# Mutating a nanobody against a Diplodia seriata PUA domain protein

The target is the PUA RNA binding domain-containing protein from Diplodia seriata.

Target sequence: MPLVVPGINSTGDKTEEWTNHLLGKKIGDASDNMTFAKKDLPESHRVLKEGDAMTLDHNPDRLNIHVADDGTVRKVTHG

Starting nanobody, numbered sequentially: QVQLVESGGGLVQPRGSLRLSCAASGFTSSIIAISWYRQAPGKEREMVSTIYSSNGYTNYSDSVKGRFTISRDNAKNTVYLHMNSLKPEDTAVYYCNALTRSGFPWGQGTQVTVSS

Computed backbone of the complex, before any changes:
């Protein structure tokens, strides 16, 4: 039985949950308070630097990881 | 497909202790991390603690640091939240959640009530 919890926003659940694990971290070899292991990312993902052109295609399952110049994750979206 | 079942909630007096359990079943090798969240009536859900499967790294929200401890029993596929020095502010429904590459299954929740 699927568990739908009152007060949980279903529209943004996957983006919100990835944000909870990625924001403020860098992509690296292991997961801890400063890094998230690259191998644990979804198959459909991309890493975008500030100012990168985004394609006009839309893939609702693709995880877009927006990073600063130093590699720190600033924002997560899907599309 | 991962299923999570919480247990261990109840009524406890202030400064008391309680242990919550999050039993995982199904494709548990896909679990990257297990987190505890809580939601008090009229408030937004908030993260409480997380434990990562690969290296056992843990973190805690500031509101529970020093009072709560998250741990894992790999043989039982169960994650525990050991709650000490409980305060009325800890009253909430506690949920466990798994991060996997393909989804974020939630448990059904277990009520914790701390009352004087």
């Amino acid at each position: 039985m699927p568990l739908v919890v009152p007060g949980i926003n279903s529209t943004g659940d996957k983006t919100e949950e990835w944000t909870n694990h990625l924001l403020g971290k860098k992509i690296g070899d292991a997961s801890d308070n400063m890094t998230f292991a690259k191998k644990d990312l979804p198959e459909s993902h991309r890493v975008l630097k500030e100012g990168d052109a985004m394609t006009l295609d839309h893939n609702p399952d693709r995880l877009n990881i927006h990073v600063a110049d130093d590699g720190t994750v600033r924002k997560v979206t899907h599309g | 497909q991962v299923q999570l079942v919480e247990s261990g909630g109840g009524l406890v007096q202030p400064r008391g202790s309680l242990r919550l359990s999050c039993a995982a079943s199904g494709f548990t090798s896909s679990i990257i991390a297990i987190s505890w969240y809580r939601q008090a009536p009229g408030k937004e859900r908030e993260m409480v603690s997380t434990i990562y499967s690969s290296n056992g790294y843990t973190n805690y929200s500031d509101s529970v640091k020093g009072r709560f401890t998250i741990s894992r029993d790999n043989a039982k596929n169960t994650v525990y939240l050991h709650m000490n020095s409980l305060k009325p502010e800890d009253t909430a429904v506690y949920y466990c959640n798994a991060l996997t590459r393909s989804g974020f299954p939630w448990g059904q929740g277990t009520q914790v009530t701390v009352s004087s």

Every structure and binding effect described here is a computer prediction, not a measurement.

1. The first mutant combines Y52S and Y57L in CDR2 with F104Q in CDR3. Its predicted binding seems weaker than that of the starting design, our reference. In the reference, Tyr52 hydrogen bonds to target His21 and Lys25, Tyr57 rests on target Asp32 and Asn33, and Phe104 lies against target Lys14, Glu17 and Trp18. The mutant has no reliable pose, and with three rings removed together, none can be singled out.

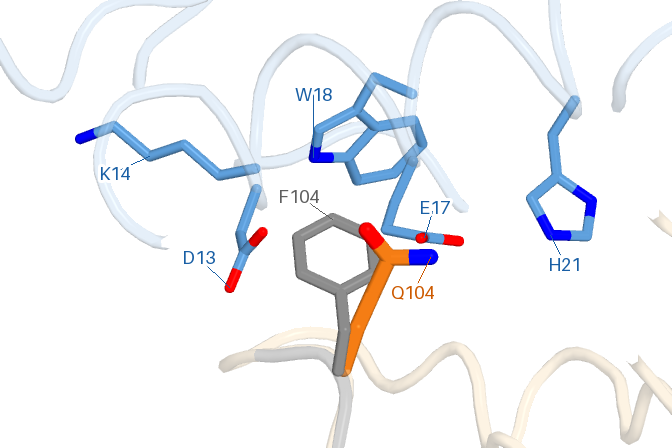
F104Q overlaid on the reference pose near target Lys14, Glu17 and Trp18, with the old side chain gray, the new one orange and target residues blue. The close-ups each come from a single predicted structure, whose polar contacts are dashed; the description keeps to bonds found in a majority of the models.

2. Where I32K (CDR1), Y52L (CDR2) and R101Y (CDR3) are made, predicted affinity slips. The binder's Ile32 and Arg101 normally both touch target Asp40, with the arginine forming a salt bridge. Tyrosine cannot supply that charge, and leucine cannot make Tyr52's hydrogen bonds. Either loss could matter, but the model finds no convincing placement.

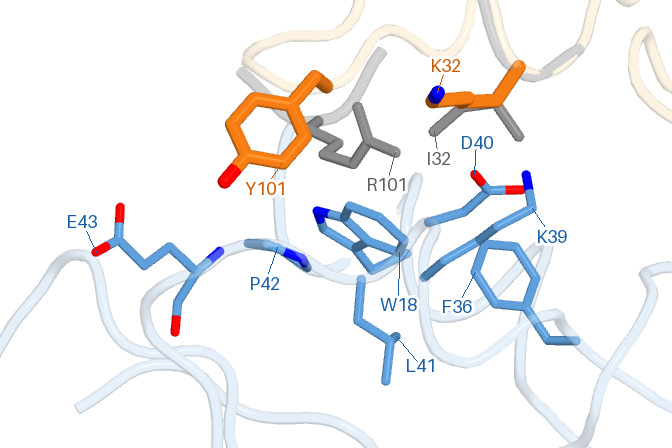
R101Y and I32K overlaid on the reference pose near target Phe36, Lys39 and Asp40.

3. With F104L in CDR3, the binder is expected to bind about as before. Leucine keeps the contacts with target Lys14 and Glu17 but gives up Trp18. The pose shifts, bringing the binder's Trp106 against Glu17. An aromatic ring appears dispensable here if the replacement is still sizeable and hydrophobic.

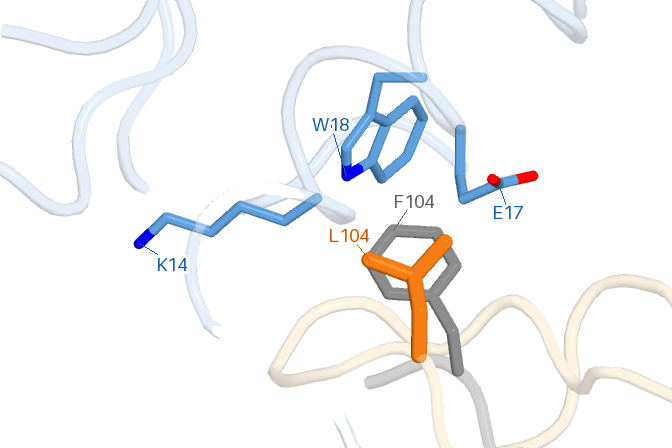
F104L beside target Lys14, Glu17 and Trp18.

4. Computed binding strength for the CDR1 mutant A33H comes out below the reference. The binder's Ala33 only grazes target His21, and the histidine version cannot be placed with confidence. A ring may be too bulky for this spot.

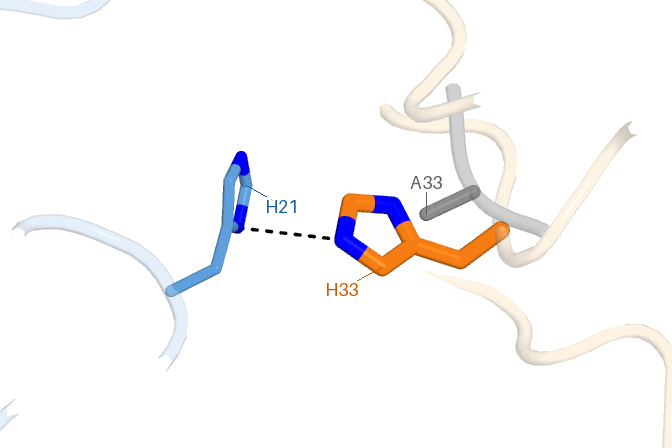
A33H next to target His21.

5. Where S102K is made in CDR3, predicted affinity is preserved. Neither serine nor lysine keeps steady contact with the target, so the added charge presumably has no partner.

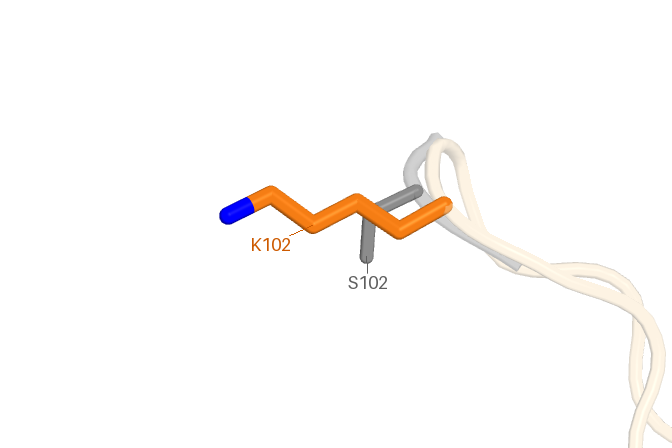
S102K, with no target residue close enough to draw.

6. With I32Q in CDR1 plus R101W and F104R in CDR3, the binder is predicted to bind less avidly. The mutations alter both binder residues that meet target Asp40, and put a positive charge where Phe104 lay near target Lys14. No dependable pose emerges, so their separate effects are unknown.

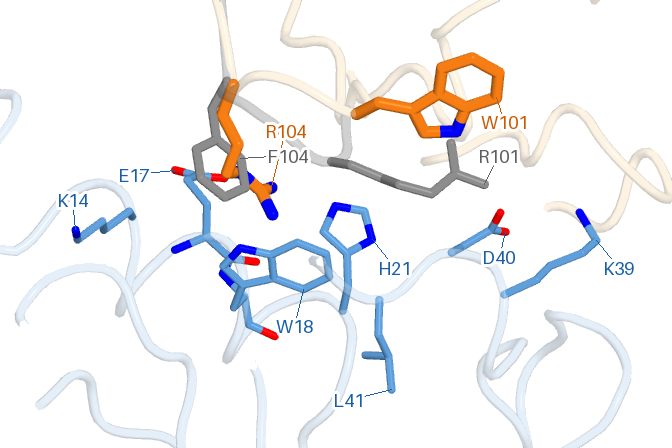
R101W and F104R overlaid on the reference pose near target Lys14, Glu17, Trp18 and Asp40.

7. The next mutant carries N55S in CDR2 with N97K and T100I in CDR3. Its modelled binding seems stronger, and it becomes the reference. Ser55 keeps asparagine's hydrogen bond to the backbone of target Ser31, while Ile100, like threonine, only brushes target Trp18. The visible change is at binder position 97: asparagine hardly reached target Glu17, whereas lysine lies against it and forms a salt bridge. That charge pair is a plausible cause, though no mutant isolates it.

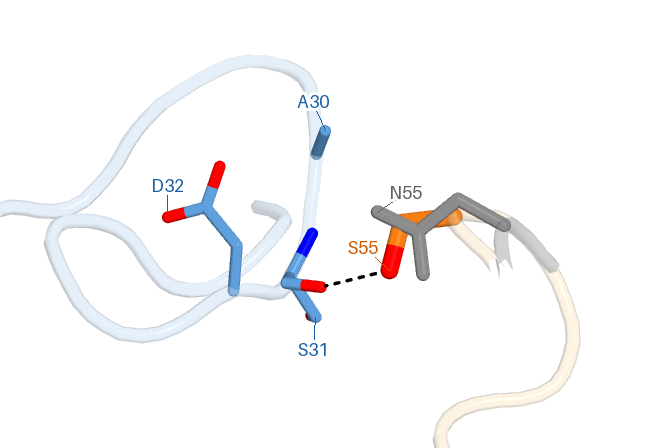
N55S beside target Ala30, Ser31 and Asp32.

8. Where F104N is made in CDR3, computed affinity drops. In the current reference, Phe104 covers target Asp13, Lys14 and Glu17; with asparagine, the pose becomes uncertain. Since leucine was tolerated, the likely need is for nonpolar bulk against the carbon portions of these charged helix residues.

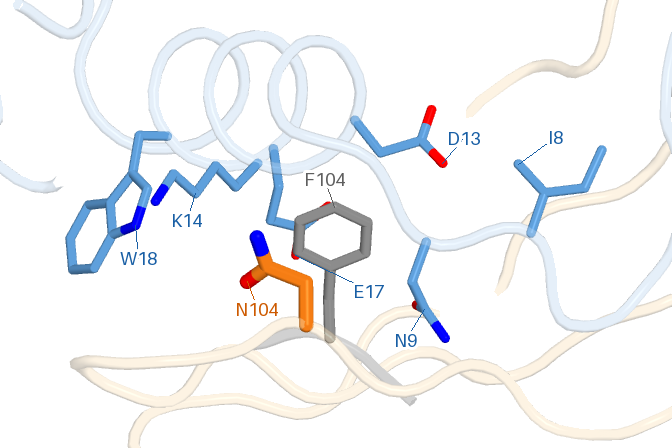
F104N near target Asp13, Lys14, Glu17 and Trp18.

9. With Y52S alone, the binder is expected to hold the target less tightly. This CDR2 tyrosine hydrogen bonds to target His21 and Lys25 while pressing against His21 and Ser31. The mutant lacks a trustworthy pose. Serine has a hydroxyl too, but is probably too short to deliver it to the same partners.

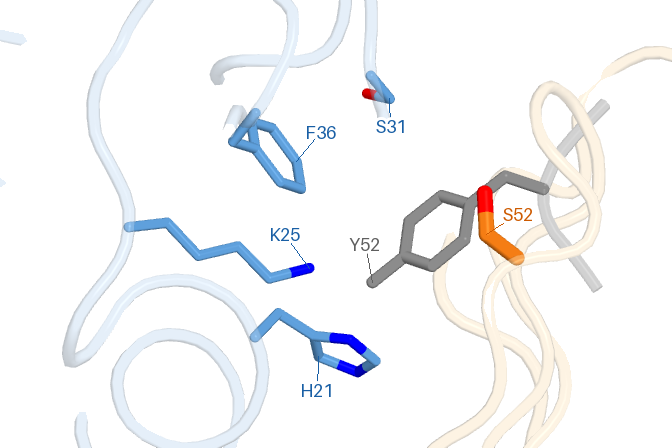
Y52S near target His21, Lys25, Ser31 and Phe36.

10. Predicted binding for the CDR3 mutant L99N is far weaker than for the reference. Leu99 nestles among target Glu17, Trp18, His21 and Phe36, and no clear pose survives its replacement. Asparagine is similar in size but polar, which suggests that this largely aromatic patch needs a hydrophobic partner.

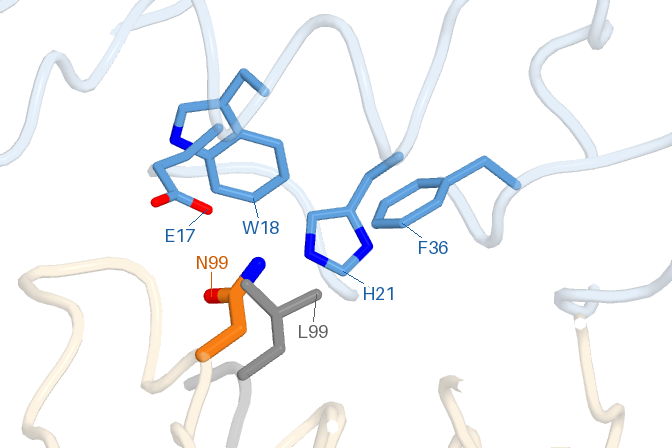
L99N among target Glu17, Trp18, His21 and Phe36.

11. Where T50S and S54E in CDR2 join R101P in CDR3, modelled affinity falls sharply. The binder's Thr50 and Ser54 only skim target His21 and Lys39, respectively. Arg101 does more, now leaning on target Asp40 and hydrogen bonding to the backbone of Leu41. Proline cannot donate that bond and may distort the loop, but with three mutations and no settled pose, this is only a suspicion.

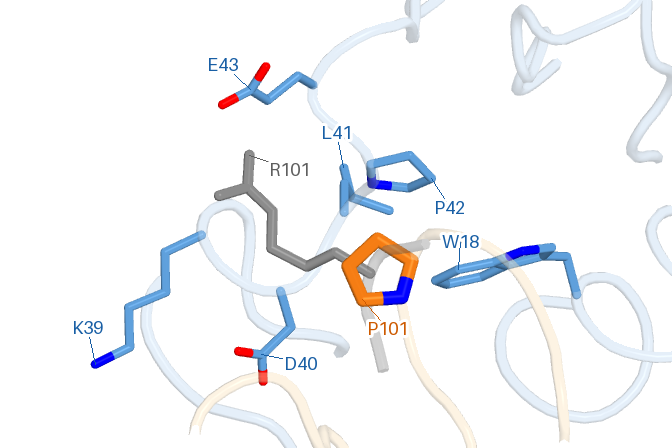
R101P near target Lys39, Asp40 and Leu41.

12. With Y57T in CDR2, the binder is predicted to bind far more avidly, making this the new reference. Threonine touches target Asp32 and Asn33 just as tyrosine did, and the new contacts appear around it. The binder's Tyr52 now reaches Asp32, while its Thr58 backbone and Asn59 both hydrogen bond to Asn33. Removing the large ring probably lets CDR2 settle closer to this target loop.

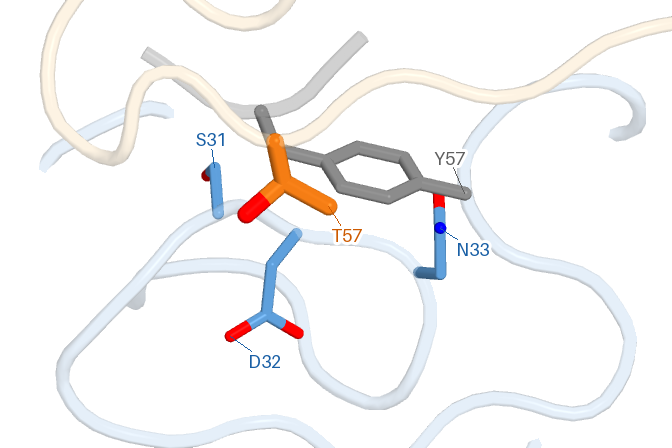
Y57T beside target Ser31, Asp32 and Asn33.

13. Computed binding strength for Y52F in CDR2 is lower than for the reference. Without the hydroxyl, the hydrogen bonds to target His21 and Lys25 vanish, and the ring sits against Ser31, Asp32 and Asn33 in a shifted pose. The binder's Lys97 gains a hydrogen bond to His21 and its Phe104 meets target Trp18, but Leu99 loses target Glu17 and Phe104 loses Asp13. Taken with Y52S, this suggests that the position needs both tyrosine's reach and its hydroxyl.

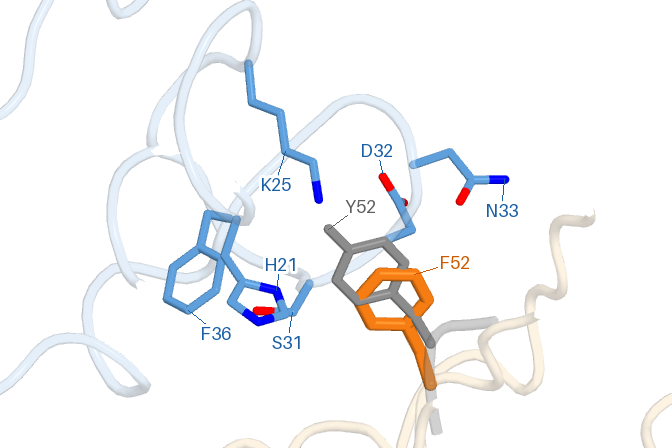
Y52F near target His21, Lys25, Ser31, Asp32 and Asn33.

14. Where R101K is made in CDR3, expected affinity holds steady, and the reference keeps its arginine. Lysine still rests on target Asp40 and touches Leu41, while the hydrogen bond moves from the backbone of Leu41 to that of Lys39. The binder's Trp106 also picks up target Ile8. Either long, positive side chain seems to serve.

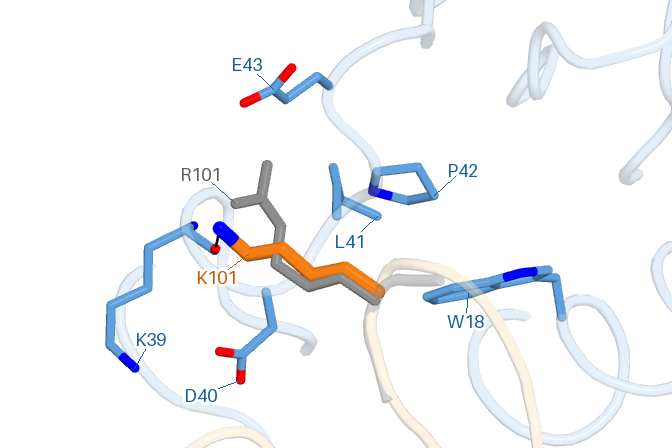
R101K beside target Lys39, Asp40 and Leu41.

15. With I32K in CDR1 plus L99N and R101Y in CDR3, the binder is modelled as binding far less avidly. Ile32 had touched target Phe36 and Asp40, Leu99 the patch around Trp18, and Arg101 the Asp40 and Leu41 stretch. The mutant has no credible pose. L99N alone was very costly earlier and could explain this, so we learn little about the other two.

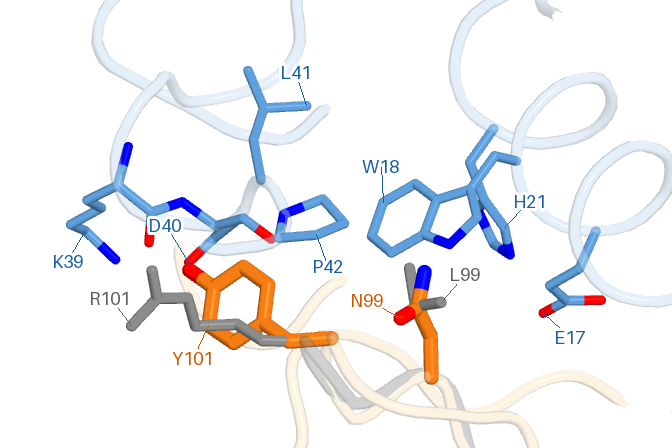
R101Y and L99N overlaid on the reference pose near target Trp18, His21 and Asp40.

16. Predicted binding for T57A in CDR2 is stronger, and this mutant takes over as the reference. Alanine stays against target Asp32 but no longer touches Asn33. The contacts alone don't explain the gain, though it fits the idea that a small side chain leaves room for its neighbours.

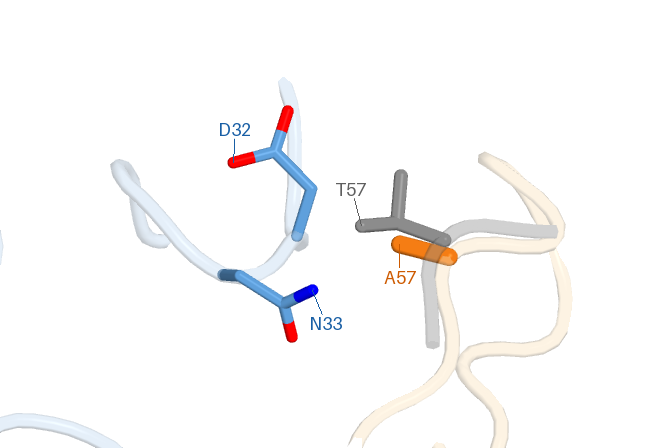
T57A beside target Asp32 and Asn33.

17. Where S55G, A57P and T58I are made together in CDR2, computed affinity declines. Gly55 loses serine's hydrogen bond to the target Ser31 backbone, Pro57 gives up Asp32, and Ile58 lacks the backbone hydrogen bond to Asn33. The binder's Ser54 bonds to Ser31 instead and its Asn59 presses on Asn33, but Tyr52 no longer rests on target His21. Glycine and proline may reshape the loop, though the three effects cannot be separated.

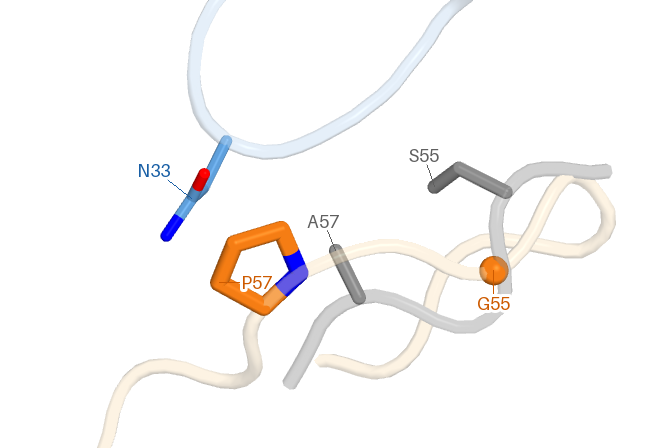
A57P and S55G near target Asn33, with the old binder overlaid on the new pose.

The best design overall is mutant 16, which carries N55S, Y57A, N97K and T100I relative to the start. It is predicted to bind far better than the starting nanobody, with moderate confidence in the modelled interface.

Final sequence: QVQLVESGGGLVQPRGSLRLSCAASGFTSSIIAISWYRQAPGKEREMVSTIYSSSGATNYSDSVKGRFTISRDNAKNTVYLHMNSLKPEDTAVYYCKALIRSGFPWGQGTQVTVSS

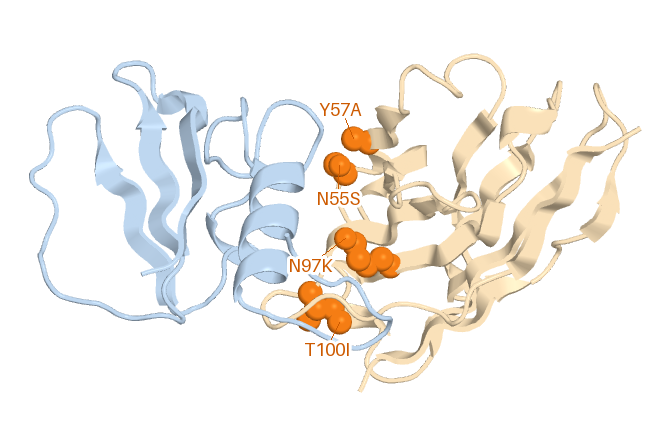
The final complex, with the target pale blue, the binder pale orange and side chains that differ from the start as orange spheres.

So what does this target want? The predictions favor a hydrophobic leucine at binder position 99, against target Trp18, His21 and Phe36, and a tyrosine at 52, whose hydroxyl reaches target His21 and Lys25. At 104 they favor nonpolar bulk along the target helix, either phenylalanine or leucine.

Positive side chains appear to suit two acidic sites: arginine or lysine at binder position 101 beside target Asp40, and lysine at 97 opposite target Glu17, although that lysine arrived with two other mutations. Against the target's Ser31 to Asn33 loop, the models prefer a small residue at binder position 57, with alanine the best tried, flanked by hydrogen bonds from positions 55, 58 and 59.

The predictions argue against small polar replacements at binder positions 99 and 104, losing either the ring or the hydroxyl at 52, histidine at 33, and the bulk of tyrosine at 57. Prolines at 57 and 101 also look risky, but were tried only in combinations.